The target is pyridoxamine 5'-phosphate oxidase from the Terrabacteria group.

Target sequence: MTAKPPQVRSLAQRRADVQQKLASEQDAWVASADASGAVHLVPLSFAWVGGRVVLATPGSSRTARNLRRTGWVRLALGPTRDVVIVEGTLHEQATNADPRLAEQHAAAVGFDAREEPGYVFFIVTPQRIQAWRTPAELPGRDVMRDGIWLEE

Starting minibinder sequence: MTDDERRERIRFVRRLIRSAFRRFRRARRRLRRALRSGEISFAEYRFRLRRAQNGLFIRIANILDILD

A model of the two together, with the target as the first chain:
């Protein structure tokens, strides 16, 4: 066994890895809170489309009620030793309002939300993205701030 | 929440769960046909089936979130 721990990835490498993970993975843990601050954490399937995260959920779900109230979401994907965390603002959209978006979402997650009663989309515009694989990457874990991908 | 509202939510949840299982079975049938015809390899069949199974479980959990 001669494998060495990976060195700190460059910012450009971490951005590319983040984009690949968002494009290839299907599910994320989605955190939301109600008005009292009570935390709700559930998995949801998502699509990475045009630099935004598309979530689909029944509009009456607890997650949907929380997200609609706050307009903000945090989600995490990957194992805790190879993490991507996305925070962002969002807006709600009918699943049939943008047929191209609905098709892209369906291709990514394997069902067409337009065919399910009561489903809505939440379109997340990322504001901050963090990623790390080792403790050495924690000081530089941001790859996006204020909606802008960071550059060296 | 009233008893009538809760009964309506439970009926709606059951409807969505039944739809999720029907769509999964349809997707699985399509994958089986593609495998039999040689359109996809066994490795690709396993990958797509596993992905569809995981998607079903996530959808069911999300549907049950209506009752939470």
């Amino acid at each position: 066994m001669t494998a060495k721990p990976p060195q700190v990835r460059s910012l450009a490498q971490r951005r590319a890895d983040v984009q690949q993970k968002l494009a290839s993975e299907q599910d994320a843990w989605v955190a939301s809170a109600d008005a009292s601050g009570a935390v709700h954490l559930v998995p949801l399937s998502f699509a990475w489309v045009g630099g935004r995260v598309v979530l689909a959920t029944p509009g009456s779900s607890r997650t949907a009620r929380n997200l609609r109230r706050t307009g903000w979401v945090r989600l995490a994907l990957g194992p805790t030793r190879d993490v991507v965390i996305v925070e962002g603002t969002l807006h709600e959209q009918a699943t049939n309002a943008d047929p191209r978006l609905a098709e892209q979402h369906a291709a990514a997650v394997g069902f067409d939300a337009r065919e399910e009663p009561g489903y809505v989309f939440f379109i997340v515009t990322p504001q901050r993205i963090q990623a790390w694989r080792t403790p050495a990457e924690l000081p530089g874990r941001d790859v996006m701030r204020d909606g802008i991908w960071l550059e060296e | 929440m009233t008893d009538d509202e809760r009964r309506e939510r439970i009926r709606f949840v059951r409807r969505l769960i039944r739809s999720a299982f029907r769509r999964f079975r349809r997707a699985r049938r399509r994958l089986r046909r593609a495998l039999r015809s040689g359109e996809i390899s066994f490795a690709e069949y396993r990958f797509r089936l596993r992905r569809a199974q995981n998607g079903l479980f996530i959808r069911i959990a999300n549907i049950l979130d209506i009752l939470d």

Every structure and change in binding described here is computed, not measured.

Is weaker binding expected with asparagine in place of the binder's Ile58, phenylalanine in place of Arg59 and leucine in place of Ile66? On the target, Ile58 touches Asp27, Pro43 and Leu44; Arg59 meets Phe111 and Glu116; and Ile66 touches Pro58, Ser60 and Ser61. Yes, far weaker binding is predicted, so the starting design remains our baseline. No reliable pose emerges; lost nonpolar packing or a lost salt bridge may contribute.

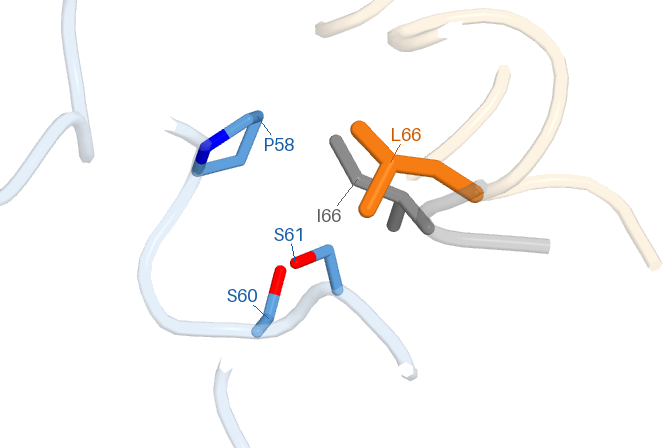
Leucine (orange, new) in place of Ile66 (gray, old), with target Pro58, Ser60 and Ser61 in blue. In every panel, a dashed line is a polar contact in that particular model; only those that persist from model to model count as bonds in the text.

Is it positive, negative or neutral to put isoleucine in place of Arg15 and lysine in place of Asp65? Arg15 grazes target Pro117, while Asp65 hydrogen-bonds to target His40, Thr63 and the Arg62 backbone. Strongly negative, the prediction says. The binder cannot be placed confidently, and reversing the charge of the well-connected aspartate is the likelier cause.

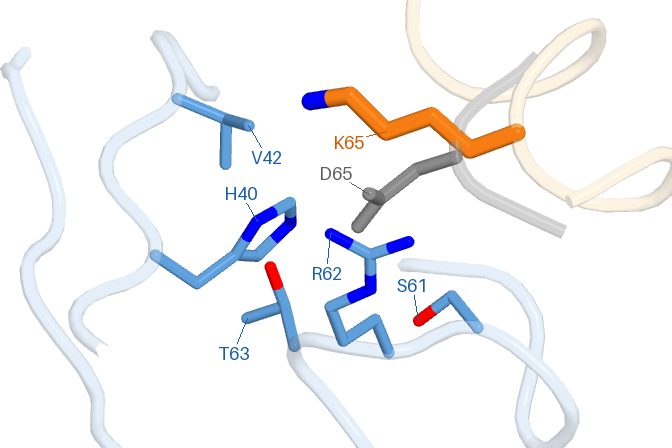
Lysine in place of Asp65, with target His40, Arg62 and Thr63.

Is it worth putting tryptophan in place of Phe12, which rests on target Pro117, and asparagine in place of Arg23, which salt-bridges target Glu115 and Glu116? Not for binding: little change is expected, and neither is kept. Trp12 covers target Pro117 and Gly118, while Asn23 hydrogen-bonds to both glutamates and the target's Asp112 backbone, perhaps offsetting the lost bridges.

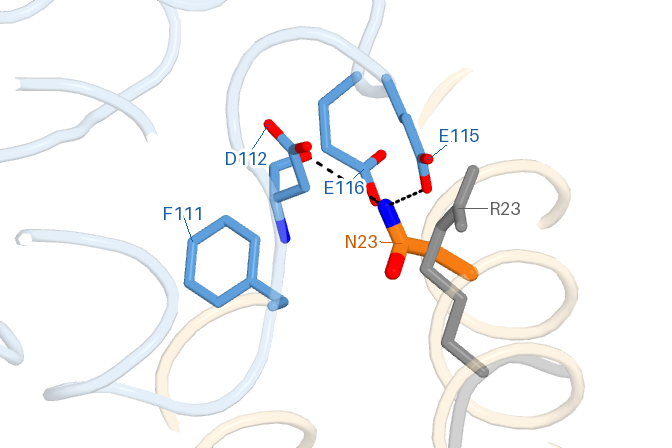
Asparagine in place of Arg23, with target Asp112, Glu115 and Glu116.

Is binding worse or better with arginine in place of Ser19 and asparagine in place of Asp68? Ser19 hydrogen-bonds to target Glu116, and Asp68 salt-bridges target Arg62. Better, by prediction, and both mutations join the baseline. Arg19 salt-bridges target Glu116, bonds to the Glu115 backbone and lies against Pro117; Asn68 loses the bridge but touches target His40. A long, positive side chain plausibly suits that acidic loop, though neither mutation is tested alone.

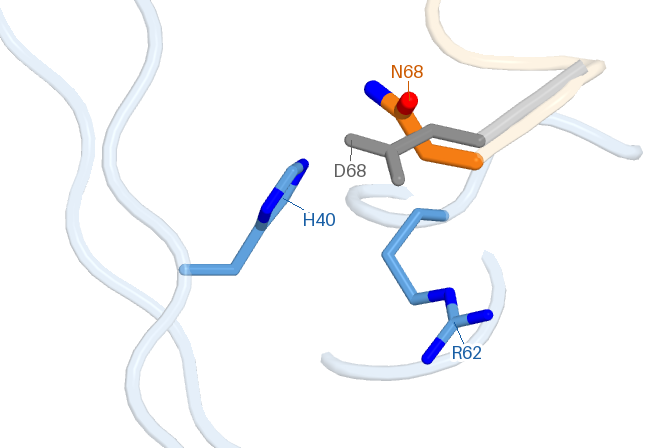
Asparagine in place of Asp68, with target His40 and Arg62.

Should we avoid methionine in place of Ile58 together with glutamine in place of Asn68? Ile58 sits on target Asp27, Pro43 and Leu44, and Asn68's backbone bonds to target Arg62 and Arg65. Yes, predicted binding drops. Met58 keeps the same partners, but Gln68 lacks those bonds and binder Asn62 leaves target Thr57. The longer side chains may shift the helix.

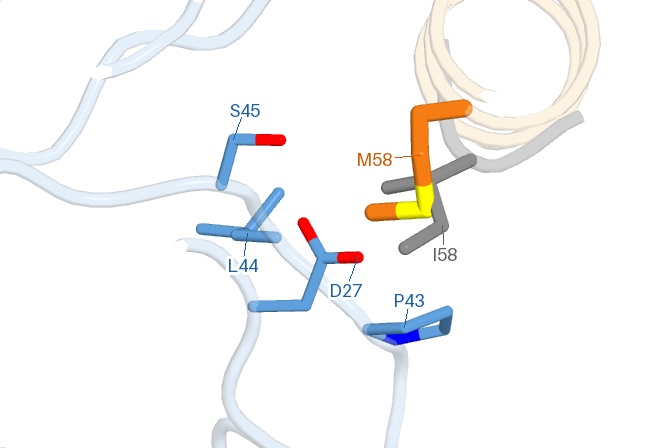
Methionine in place of Ile58, with target Asp27, Pro43 and Leu44.

Would weaker binding be predicted with only asparagine in place of Arg23, which now salt-bridges target Glu116? No, stronger binding is predicted, and this design becomes the baseline. Asn23 hydrogen-bonds to the backbone of target Gly110. The same mutation brought no gain alongside Trp12 and Ser19; perhaps, with binder Arg19 and Arg59 both engaging Glu116, another arginine now only crowds like charges.

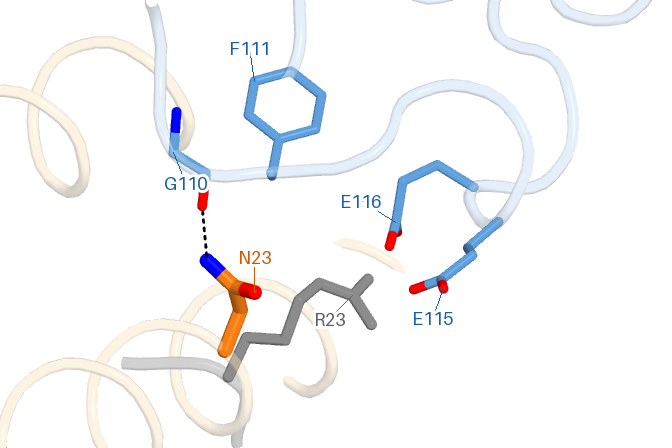
Asparagine in place of Arg23, with target Gly110 and Glu116.

How would you rate alanine in place of Ile66, which leans on target Pro58 and Ser61? Negative for predicted affinity. Ala66 touches target Ser60 instead, and its methyl group is probably too small to cover the proline.

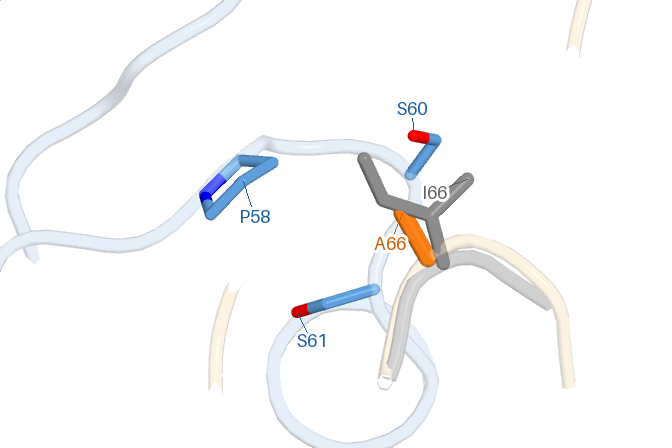
Alanine in place of Ile66, with target Pro58, Ser60 and Ser61.

Is glutamine in place of Arg51 worthwhile, where arginine touches target Gln26 and bonds to the Ser24 backbone? Not for binding, which is expected to stay about level, so Arg51 remains. Gln51 only brushes Gln26, suggesting that these contacts contribute little.

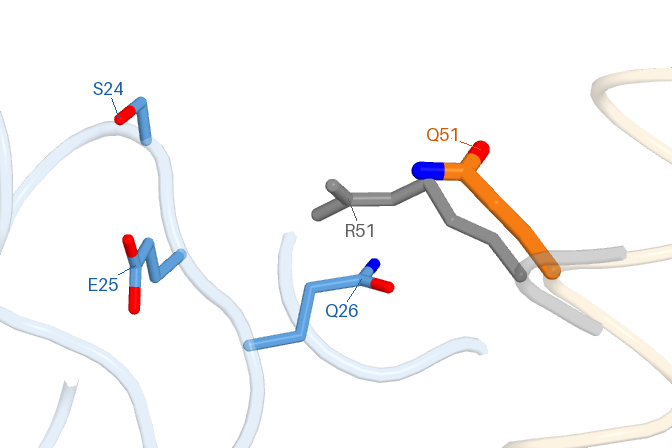
Glutamine in place of Arg51, with target Ser24 and Gln26.

Does the design fare worse or better with tyrosine in place of Leu16 plus glutamine in place of Arg51? Leu16 nestles against target Pro117 and Tyr119, and Arg51 meets target Ser24 and Gln26. Far worse, as modelled. Tyr16 keeps leucine's partners and bonds to target Glu116, but binder Arg15 and Arg19 come off Pro117. Since Gln51 alone is neutral, tyrosine is the likely cause, perhaps by crowding the loop.

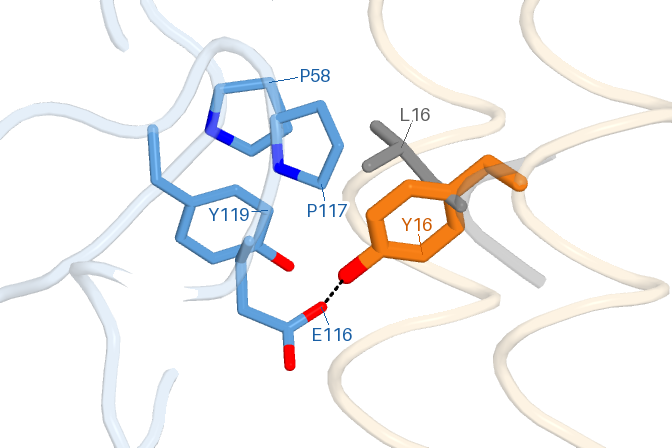
Tyrosine in place of Leu16, with target Glu116, Pro117 and Tyr119.

Should we steer clear of combining glutamine in place of Arg51 with leucine in place of both Ile58 and Asn62? On the target, Arg51 meets Ser24 and Gln26, Ile58 covers the Pro43 patch, and Asn62 touches Leu44 and bonds to Thr57. Yes, computed binding falls steeply. Without a trustworthy pose, we can only suspect that the leucines fit poorly against the target's strands.

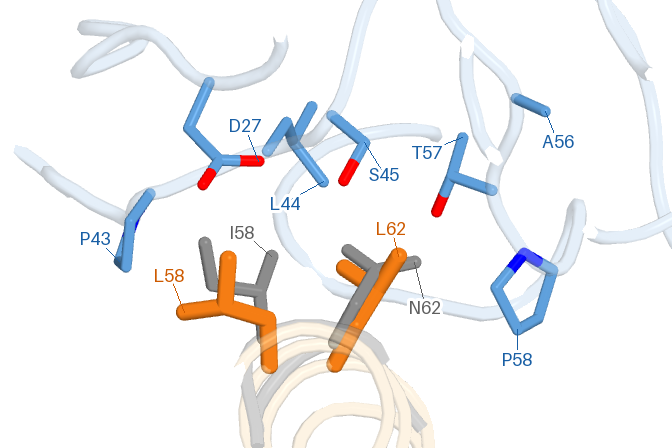
Leucine in place of both Asn62 and Ile58, with target Pro43, Leu44 and Thr57.

Is weaker binding to be expected with glycine in place of Asn62, the neighbor of target Leu44 and Thr57? Yes, weaker binding is predicted. Gly62 scarcely reaches the target, and binder Phe12, Arg15 and Leu16 lose contacts too. Glycine may leave a gap and loosen the helix.

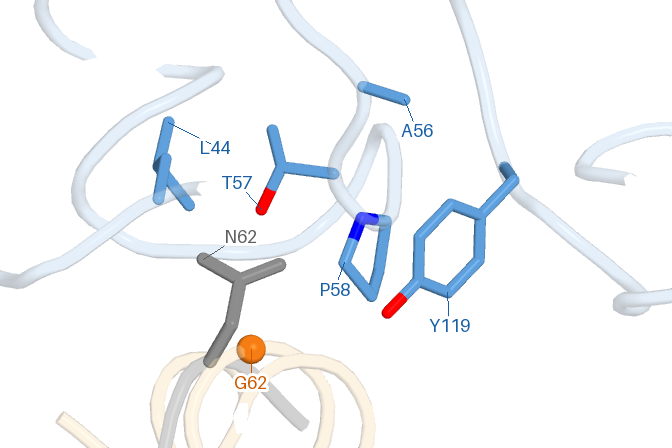
Glycine in place of Asn62, with target Leu44 and Thr57.

How should we rate glycine in place of Arg51, lysine in place of Arg59 and arginine in place of Asn68? On the target, Arg51 meets Ser24 and Gln26, Arg59 meets Phe111 and Glu116, and Asn68 touches Arg62. Strongly negative, by prediction. Gly51 loses contact, Lys59 keeps the salt bridge, and Arg68 touches target His40. A floppier helix or repulsion near target Arg62 could be responsible, but this design cannot separate them.

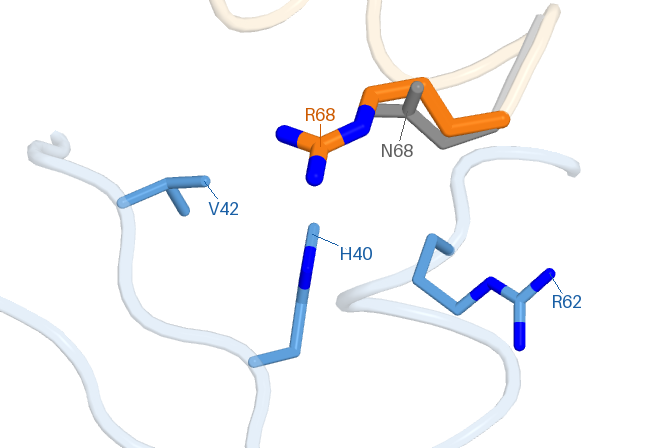
Arginine in place of Asn68, with target His40, Val42 and Arg62.

Would it pay to put glutamine in place of Phe12, serine in place of Arg19 and glycine in place of Asn23? Phe12 touches target Pro117, Arg19 grips target Glu115 through Pro117, and Asn23 bonds to target Gly110. Probably not; binding is predicted to fall sharply. Gln12 bonds to target Ser60, Ser19 keeps just a hydrogen bond to target Glu116, and Gly23 has no lasting contact. Together they seem to weaken the first helix's hold on the loop.

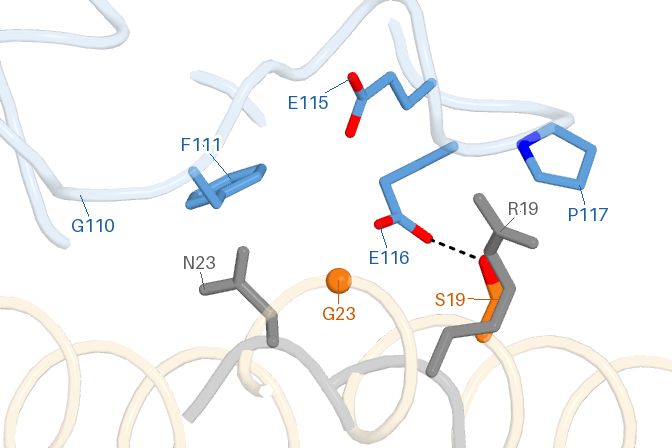
Serine in place of Arg19 and glycine in place of Asn23, with target Gly110, Glu115, Glu116 and Pro117.

Is binding worse or better with glutamate in place of Arg15 and methionine in place of Leu16? Both old residues touch target Pro117, and Leu16 also touches target Tyr119. Worse, the prediction says. Met16 adds target Pro58, but Glu15 makes no stable contact, and binder Arg19 loses its bridge to target Glu116. Negative charge may be unwelcome beside this acidic loop, though methionine could share the blame.

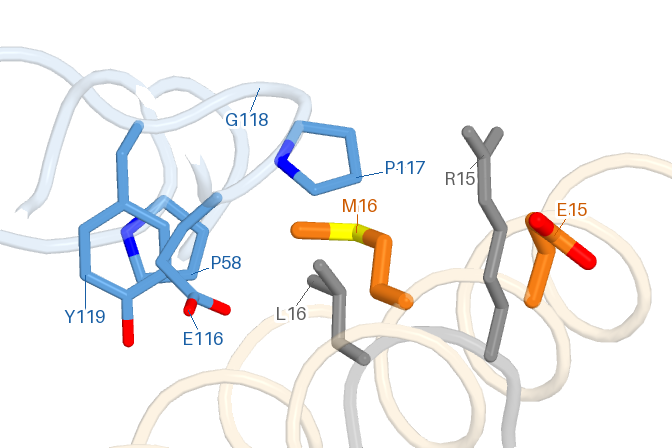
Methionine in place of Leu16 and glutamate in place of Arg15, with target Pro58, Glu116, Pro117 and Tyr119.

Should histidine in place of Ile58, against target Asp27, Pro43 and Leu44, be avoided? Yes, predicted binding drops a long way. His58 gains a hydrogen bond to Asp27 but loses Leu44. A polar ring apparently cannot substitute for compact nonpolar packing here.

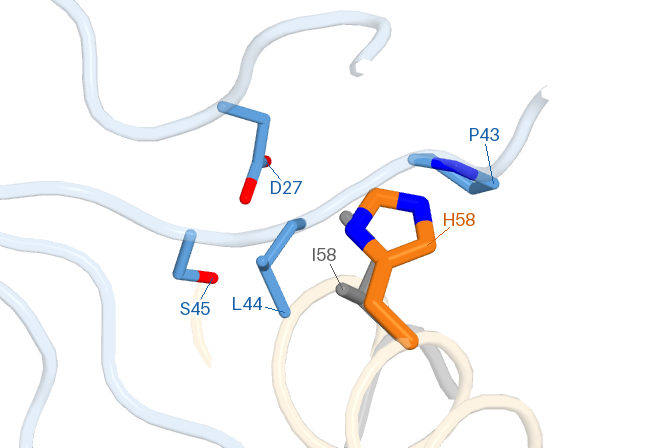
Histidine in place of Ile58, with target Asp27, Pro43 and Leu44.

Would weaker binding be expected with valine in place of Ile58, isoleucine in place of Ala61 and alanine in place of Asn62? Ile58 covers the target's Pro43 patch, Ala61 has no regular partner, and Asn62 meets target Leu44 and Thr57. No, better binding is predicted, and all three enter the baseline. Val58 keeps isoleucine's partners, Ile61 reaches Pro43, and Ala62 only skims the surface. Broader nonpolar coverage may outweigh the lost Thr57 bond, and alanine supports a helix better than glycine does, but the credit belongs to the group.

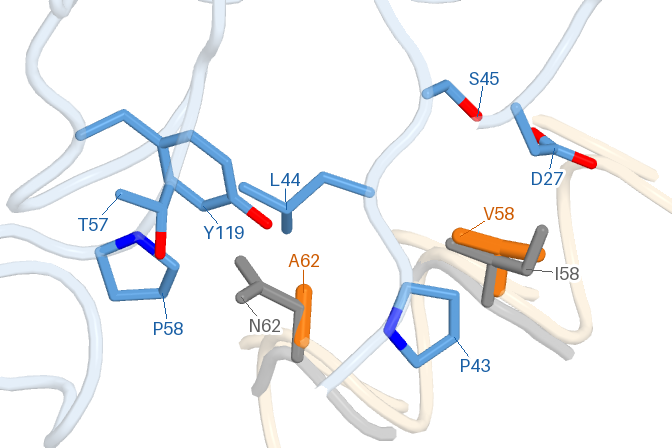
Valine in place of Ile58 and alanine in place of Asn62, with target Asp27, Pro43, Leu44 and Thr57.

Is it positive, negative or neutral to put glutamine in place of Arg59, tyrosine in place of Ile61 and proline in place of Asp65? On the target, Arg59 meets Phe111 and Glu116, Ile61 touches Pro43, and Asp65 bonds to His40, Arg62 and Thr63. Strongly negative, as computed. Gln59 keeps only Phe111, while Tyr61 and Pro65 hold no steady contacts. Any of these losses could matter, and proline may also distort the helix.

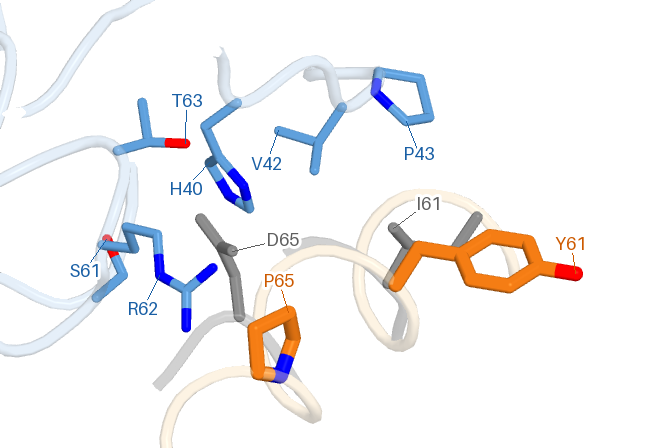
Proline in place of Asp65 and tyrosine in place of Ile61, with target His40, Pro43, Arg62 and Thr63.

Is it worth putting phenylalanine in place of Arg15, alanine in place of Ile63 and tryptophan in place of Asn68? On the target, Arg15 grazes Pro117, Ile63 grazes Pro58 and Tyr119, and Asn68 meets His40 and Arg62. Probably not; binding is predicted to fall. Phe15 settles on Pro117 and Trp68 adds target Val42, but binder Leu16 loses Pro117 and binder Val58 loses target Asp27. The new rings may displace existing packing, though the contacts do not settle the cause.

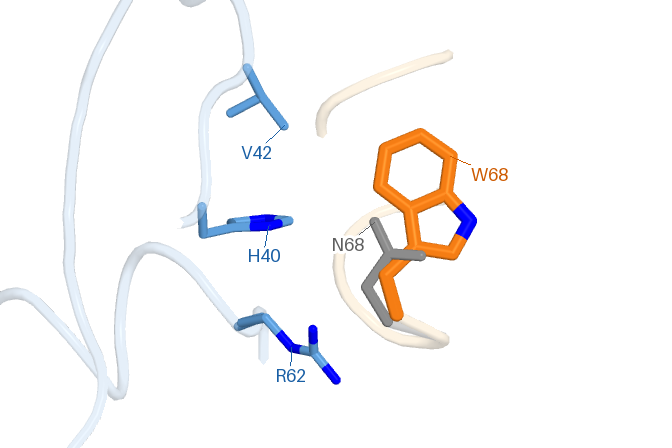
Tryptophan in place of Asn68, with target His40, Val42 and Arg62.

The best design overall carries Arg19, Asn23, Val58, Ile61, Ala62 and Asn68. It has a confidently modelled interface and is predicted to bind far better than the start.

Final sequence: MTDDERRERIRFVRRLIRRAFRNFRRARRRLRRALRSGEISFAEYRFRLRRAQNGLFVRIIAILDILN

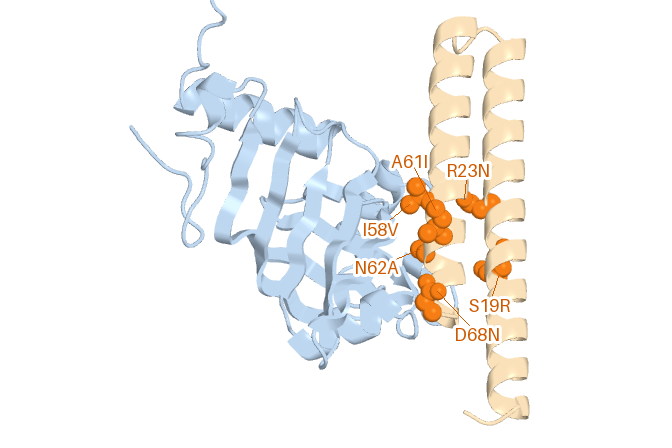
The final complex, with the target pale blue, the binder pale orange and side chains that differ from the start as orange spheres.

So what does this target want from a binder? Against its loop from Glu115 to Tyr119, the predictions favor nonpolar binder residues at 12 and 16, with arginines at 19 and 59 pairing with target Glu116. Once Arg19 is present, they prefer asparagine to arginine at 23. Against the target's strands, they favor valine or isoleucine at binder position 58, with the combination of Val58, Ile61 and Ala62 doing best. Toward the binder's tail, they favor Asp65 for hydrogen bonds to target His40 and Thr63, Ile66 to cover target Pro58, and asparagine at 68, although 65 and 68 change only alongside other positions. Position 51 tolerates glutamine.

The predictions most directly disfavor histidine at binder position 58, glycine at 62, alanine at 66 and tyrosine at 16. Less certainly, they argue against replacing Asp65 or putting negative charge beside the target's acidic loop.